Student: What is the target, and where does the binder sit?

Tutor: It is a 50S ribosomal protein L7ae-like protein from Clostridia. Our nanobody covers its N-terminal segment, neighbouring strands and the end of a helix. All structures and binding effects here come from computation rather than measurement.

Student: I have the target as: MQPDLQDVQFFVGLKQSTEAIKNGTAKKAYIANDADDHIRLPFVALCNEKGVPLEFCETKEKLGKDFGISVCAACAVILK

And the starting nanobody, numbered sequentially along its chain: QVQLQESGGGLVQAGGSLRLSCAASGSTSNIRVMGWYRQAPGKEREFVAGILNTIYSVYADSVKGRFTISRDNDTVYLQMNSLKPEDTAVYYCAAREGGYSGSDPATIYWGQGTQVTVSS

This is the structural model for those sequences.
Amino acid sequence: MQPDLQDVQFFVGLKQSTEAIKNGTAKKAYIANDADDHIRLPFVALCNEKGVPLEFCETKEKLGKDFGISVCAACAVILK
Amino acid sequence: QVQLQESGGGLVQAGGSLRLSCAASGSTSNIRVMGWYRQAPGKEREFVAGILNTIYSVYADSVKGRFTISRDNDTVYLQMNSLKPEDTAVYYCAAREGGYSGSDPATIYWGQGTQVTVSS
Repeated sequence: MQPDLQDVQFFVGLKQSTEAIKNGTAKKAYIANDADDHIRLPFVALCNEKGVPLEFCETKEKLGKDFGISVCAACAVILK
Repeated sequence: QVQLQESGGGLVQAGGSLRLSCAASGSTSNIRVMGWYRQAPGKEREFVAGILNTIYSVYADSVKGRFTISRDNDTVYLQMNSLKPEDTAVYYCAAREGGYSGSDPATIYWGQGTQVTVSS
């Protein structure tokens, strides 16, 4: 199926991102390299367990900016 | 309340390159997704490339590896390399509000289009 601008949707933040990965609705995930280990390590493990592609971003500040929010973000997902 | 202005179209020989630009103005604070569509004479408009802010890009299969989308604030670019006669079309910039899950996309804004002609 060809992509379309209408199909691009996302979550930012640990709670919603984790739920999307667990529920099988996440297409791709992002995690900040400077996220706390107690967030980052389980998040990476979950993505591996569920087979969700994961990209590492330099900082929480950059990840927040890249998703167009005014605050830092530890993680985010693109939805199916 | 969003206006899109394309530029960079023109005539180029096959194998050549062009870079399209599209500047958004007006009430742009909720524009998270921007992209490009194209329409050749007698064909339906088709998706070319899209970008979420600066982080996530998606391409039509026909342009993967040849086209690169990028974005700087409210300006989106399409770098078109290794152009083919089949790429000849009017290229339209598009911008969409939203994309945050739990909200419906509200409005897609369209530019007036810029002609790209690739001669053999």

How does N53K/Y100L fare?

Tutor: Predicted affinity decreases. In CDR2, N53 hydrogen-bonds to the backbone of target D66 and F67, while Y100 in CDR3 lies against target F10. The variant has no reliable pose, and either mutation could be responsible.

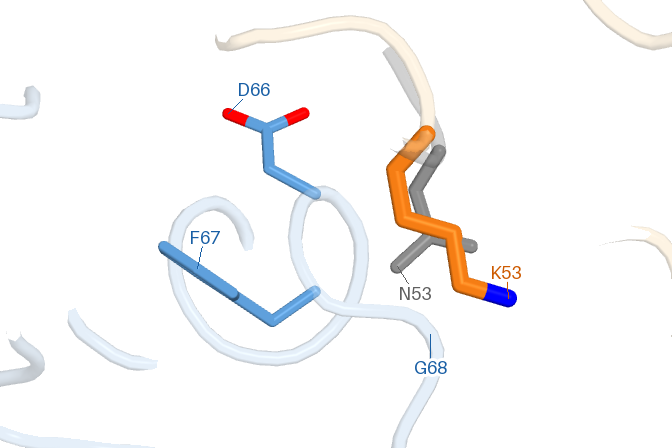
N53K near target D66, F67 and G68, with the old side chain gray, the new one orange and target residues blue. These views use one predicted model apiece and draw its polar contacts as dashes; some don't hold up in repeat predictions, and the text doesn't count them.

Student: What about Y56K in CDR2?

Tutor: It is expected to be a weaker binder, and its placement is uncertain. Y56 rests on target I78. Lysine probably covers that hydrophobic residue poorly, and it brings positive charge near target K27.

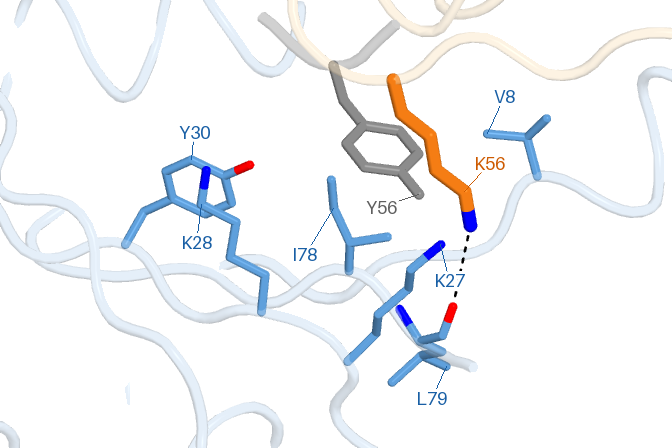
Y56K beside target K27, Y30 and I78.

Student: And R96S in CDR3?

Tutor: Predicted affinity is lower, with no dependable pose. R96 hydrogen-bonds to the backbone of target L5 and V8 and leans on L5 and Q6. Serine is presumably too short to do the same.

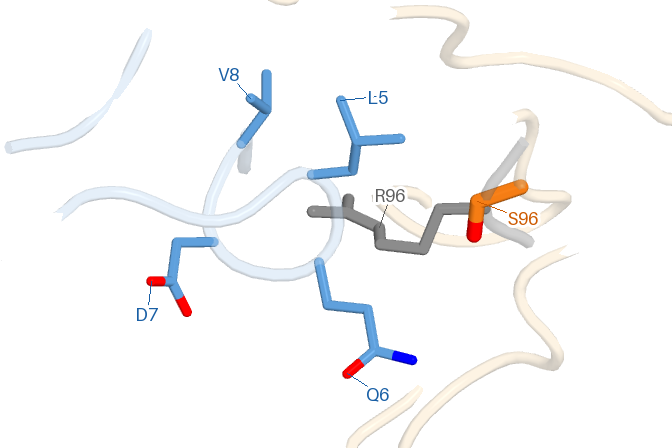
R96S with target L5, Q6 and V8.

Student: What does T54P/G99Y do?

Tutor: The pair is predicted to be tolerated, without gain. In CDR2, proline settles against target D66, which threonine only grazes. In CDR3, Y99 trades glycine's backbone hydrogen bond with target F10 for packing on it. Binder Y100 gains target Q9, but N53 loses D66 and V33 loses L5, so the changes may cancel. The starting design remains the incumbent, our best so far.

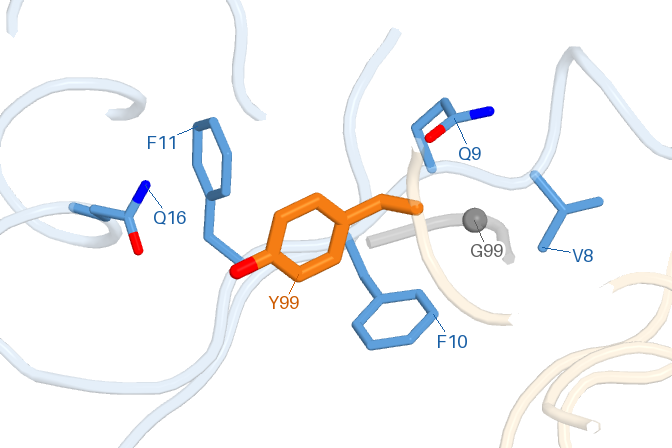
G99Y near target Q9, F10 and F11.

Student: How about L52V in CDR2?

Tutor: Predicted affinity is about the same, so the mutation is not kept. Valine touches target F10 and F67 just as leucine does, suggesting that either aliphatic side chain suits this aromatic patch.

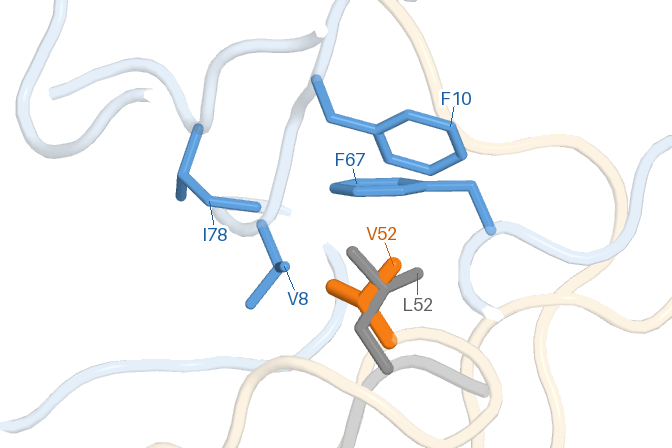
L52V against target F10 and F67.

Student: What happens with G50L, also in CDR2?

Tutor: The modelled interface improves, and this variant becomes the incumbent. Glycine scarcely reaches target L5, whereas leucine nestles against L5 and V8. Filling that hydrophobic gap seems to outweigh binder F47 losing D4 and L5, and R96 losing Q6.

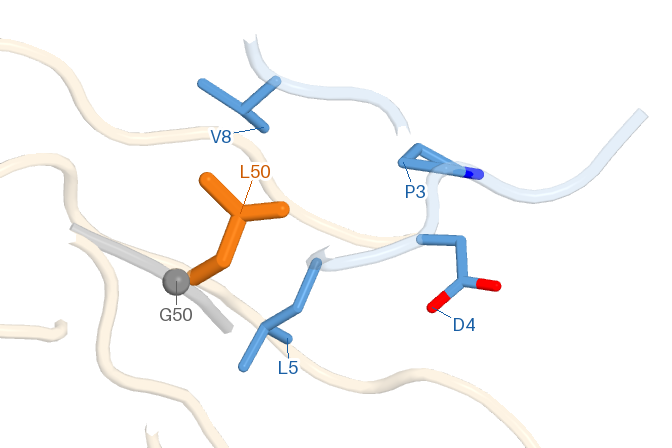
G50L facing target L5 and V8.

Student: With L50 in place, what of I55H in CDR2?

Tutor: Predicted affinity decreases sharply, and no trustworthy pose emerges. I55 sits against target Y30, D66 and F67. A flat, polar ring probably suits that partly aromatic niche badly.

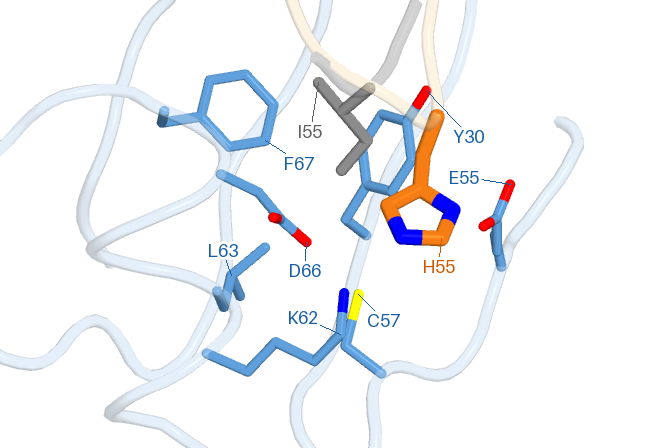
I55H, laid onto the incumbent's pose, near target Y30, D66 and F67.

Student: And G102L in CDR3?

Tutor: That is predicted to be damaging. G102 only brushes target Q9, and the variant cannot be placed with confidence. Leucine may crowd the site or prevent a loop shape that glycine allows.

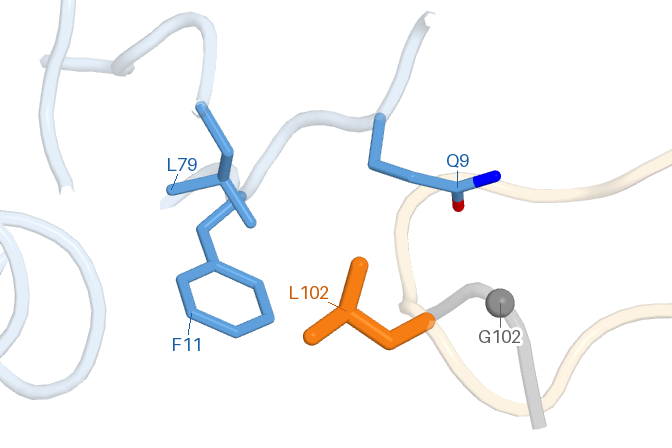
G102L near target Q9, F11 and L79.

Student: How does L50I compare?

Tutor: Predicted affinity is lower. Isoleucine meets target L5 and V8 too, so the contacts do not explain the drop. Branching closer to the backbone may make for a poorer fit.

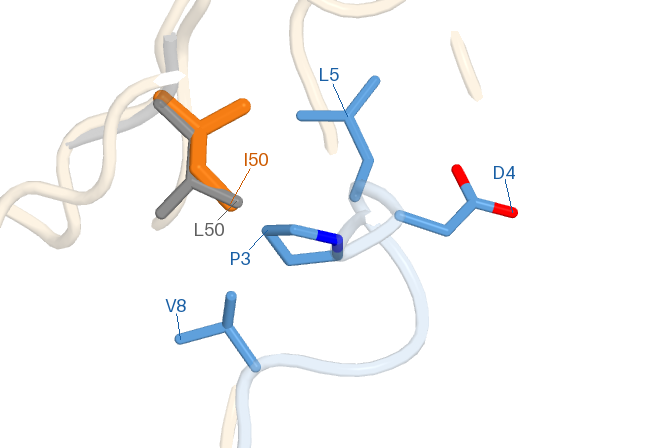
L50I next to target L5 and V8.

Student: What about N53F?

Tutor: Predicted affinity hardly moves, and the incumbent stays. Asparagine's hydrogen bond to the backbone of target F67 gives way to ring packing on F10, F67 and G68. Binder S101 gains target F11, while R32 loses its hydrogen bond to G68. It looks like an even trade.

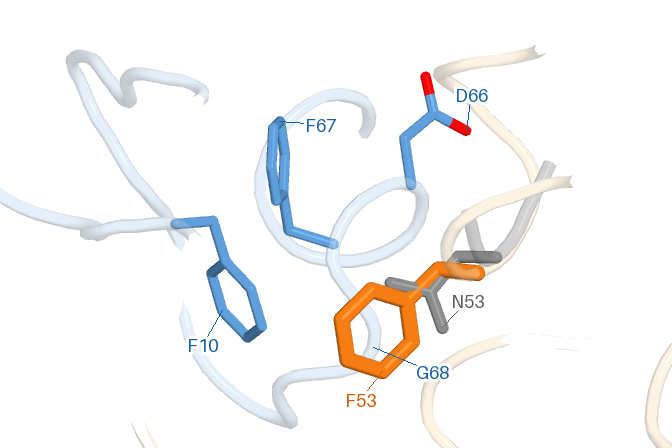
N53F among target F10, F67 and G68.

Student: And Y56R?

Tutor: Expect a much weaker binder, with no well-defined pose. In the incumbent, Y56 hydrogen-bonds to target K27 as well as covering I78. Arginine, like lysine, sets a positive charge near K27, so repulsion and lost ring packing could explain both variants.

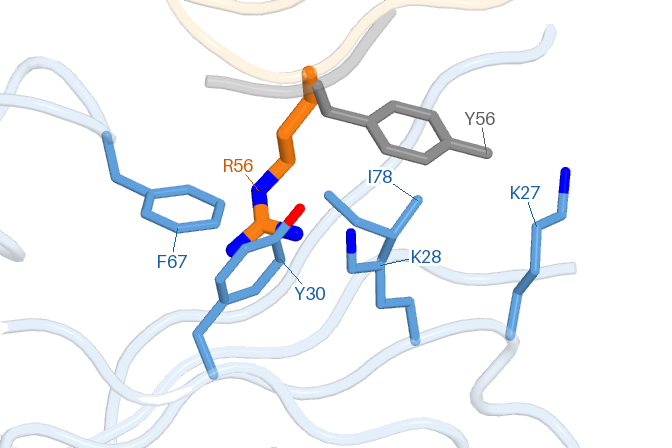
Y56R, superimposed on the incumbent's pose, near target K27, K28 and I78.

Student: What does A94W do, at the base of CDR3?

Tutor: The modelled interface deteriorates. Alanine makes only glancing contact with target L5, and the tryptophan variant's position is unresolved. There may be too little room for so large a ring.

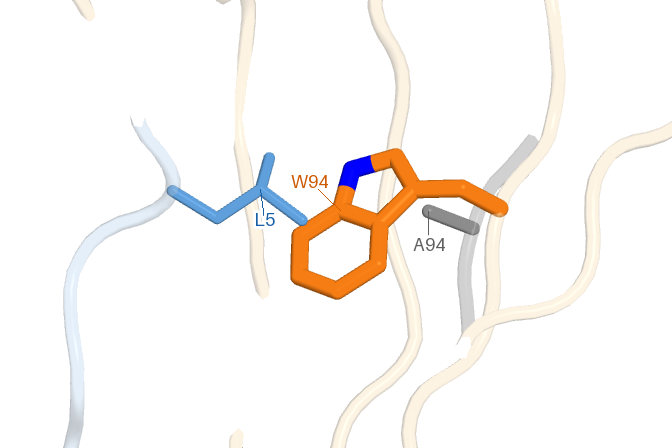
A94W beside target L5.

Student: How about R96F/I108L, both in CDR3?

Tutor: Predicted affinity is far lower, without a credible pose. Phenylalanine cannot make arginine's hydrogen bonds to the backbone of target L5 and V8. That fits the R96S result, although I108 lies against target Q6 and its replacement may contribute.

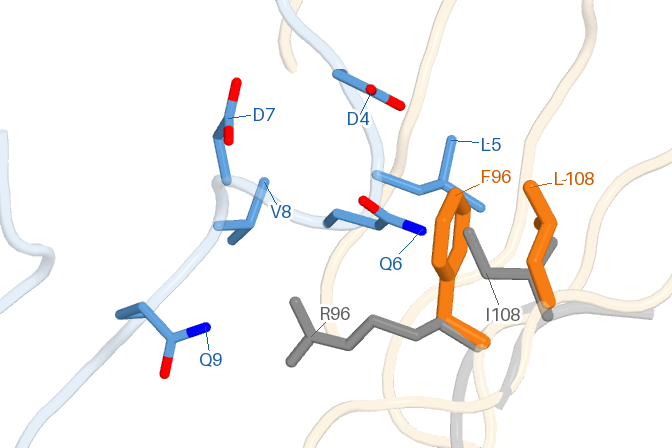
R96F/I108L, overlaid on the incumbent's pose, along target L5, Q6 and V8.

Student: And N53G/T54D?

Tutor: Predicted affinity increases, making this the incumbent. Position 53 gives up its contacts with target F67 for a backbone-to-backbone hydrogen bond with D66. Where threonine hardly touches the target, D54 forms a salt bridge with K62 and a hydrogen bond from its backbone to D66. These gains apparently outweigh the like charges of D54 and D66, and lost packing of binder L52 on V8 and I55 on F67. Neither mutation can be credited alone.

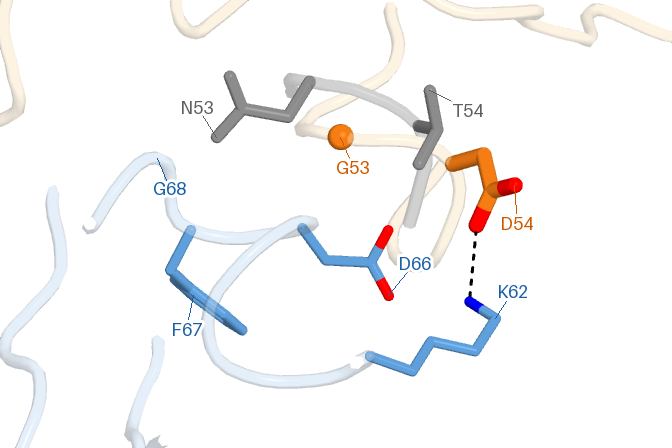
N53G/T54D with target K62, D66 and F67.

Student: On that background, what about I55F?

Tutor: The modelled interface deteriorates greatly. Phenylalanine keeps target Y30 and D66 and swaps C57 for F67, which hardly explains such a loss. Taken with histidine, it suggests that this niche prefers a compact aliphatic side chain to a ring.

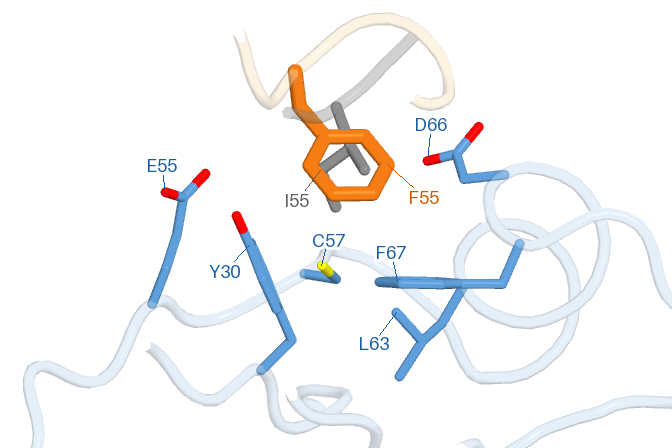
I55F near target Y30, C57, D66 and F67.

Student: What of R32N in CDR1?

Tutor: It is predicted to be strongly advantageous and becomes the incumbent. Arginine touches target F10 and G68 and hydrogen-bonds to the G68 backbone, while asparagine keeps only F10. Elsewhere, binder L52 gains I78, I55 regains F67, and the G99 backbone hydrogen-bonds to Q9. The shorter side chain may let the other loops settle more closely.

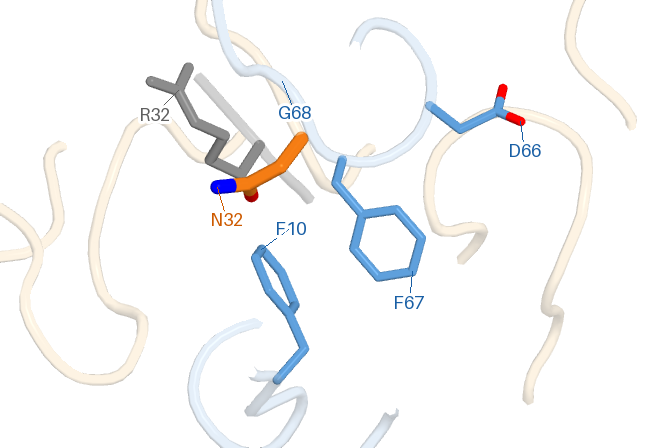
R32N near target F10, F67 and G68.

Student: Which design is best overall?

Tutor: R32N/G50L/N53G/T54D, which has a confidently modelled interface and far higher predicted affinity than the start: QVQLQESGGGLVQAGGSLRLSCAASGSTSNINVMGWYRQAPGKEREFVALILGDIYSVYADSVKGRFTISRDNDTVYLQMNSLKPEDTAVYYCAAREGGYSGSDPATIYWGQGTQVTVSS

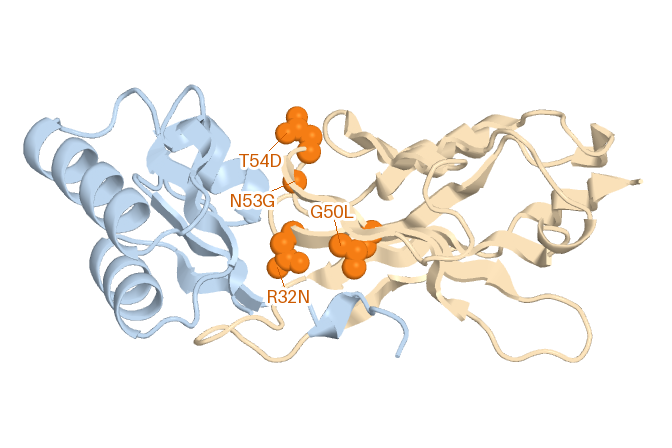
The final complex, with the target pale blue, the binder pale orange and side chains that differ from the start as orange spheres.

Student: So what does this target want from a binder?

Tutor: The predictions favor hydrophobic cover for target L5 and V8, from binder V33 and a leucine at 50, with Y37 and R96 hydrogen-bonding to that segment's backbone. Around target F10, F67 and Y30, they favor an aliphatic residue at 52, isoleucine at 55 and asparagine over arginine at 32. Tyrosine at 56 suits target K27 and I78, and the G53/D54 pair suits K62 and D66.

They argue against positive charge at 56, rings at 55, isoleucine at 50, bulk at 94 or 102, and replacing R96.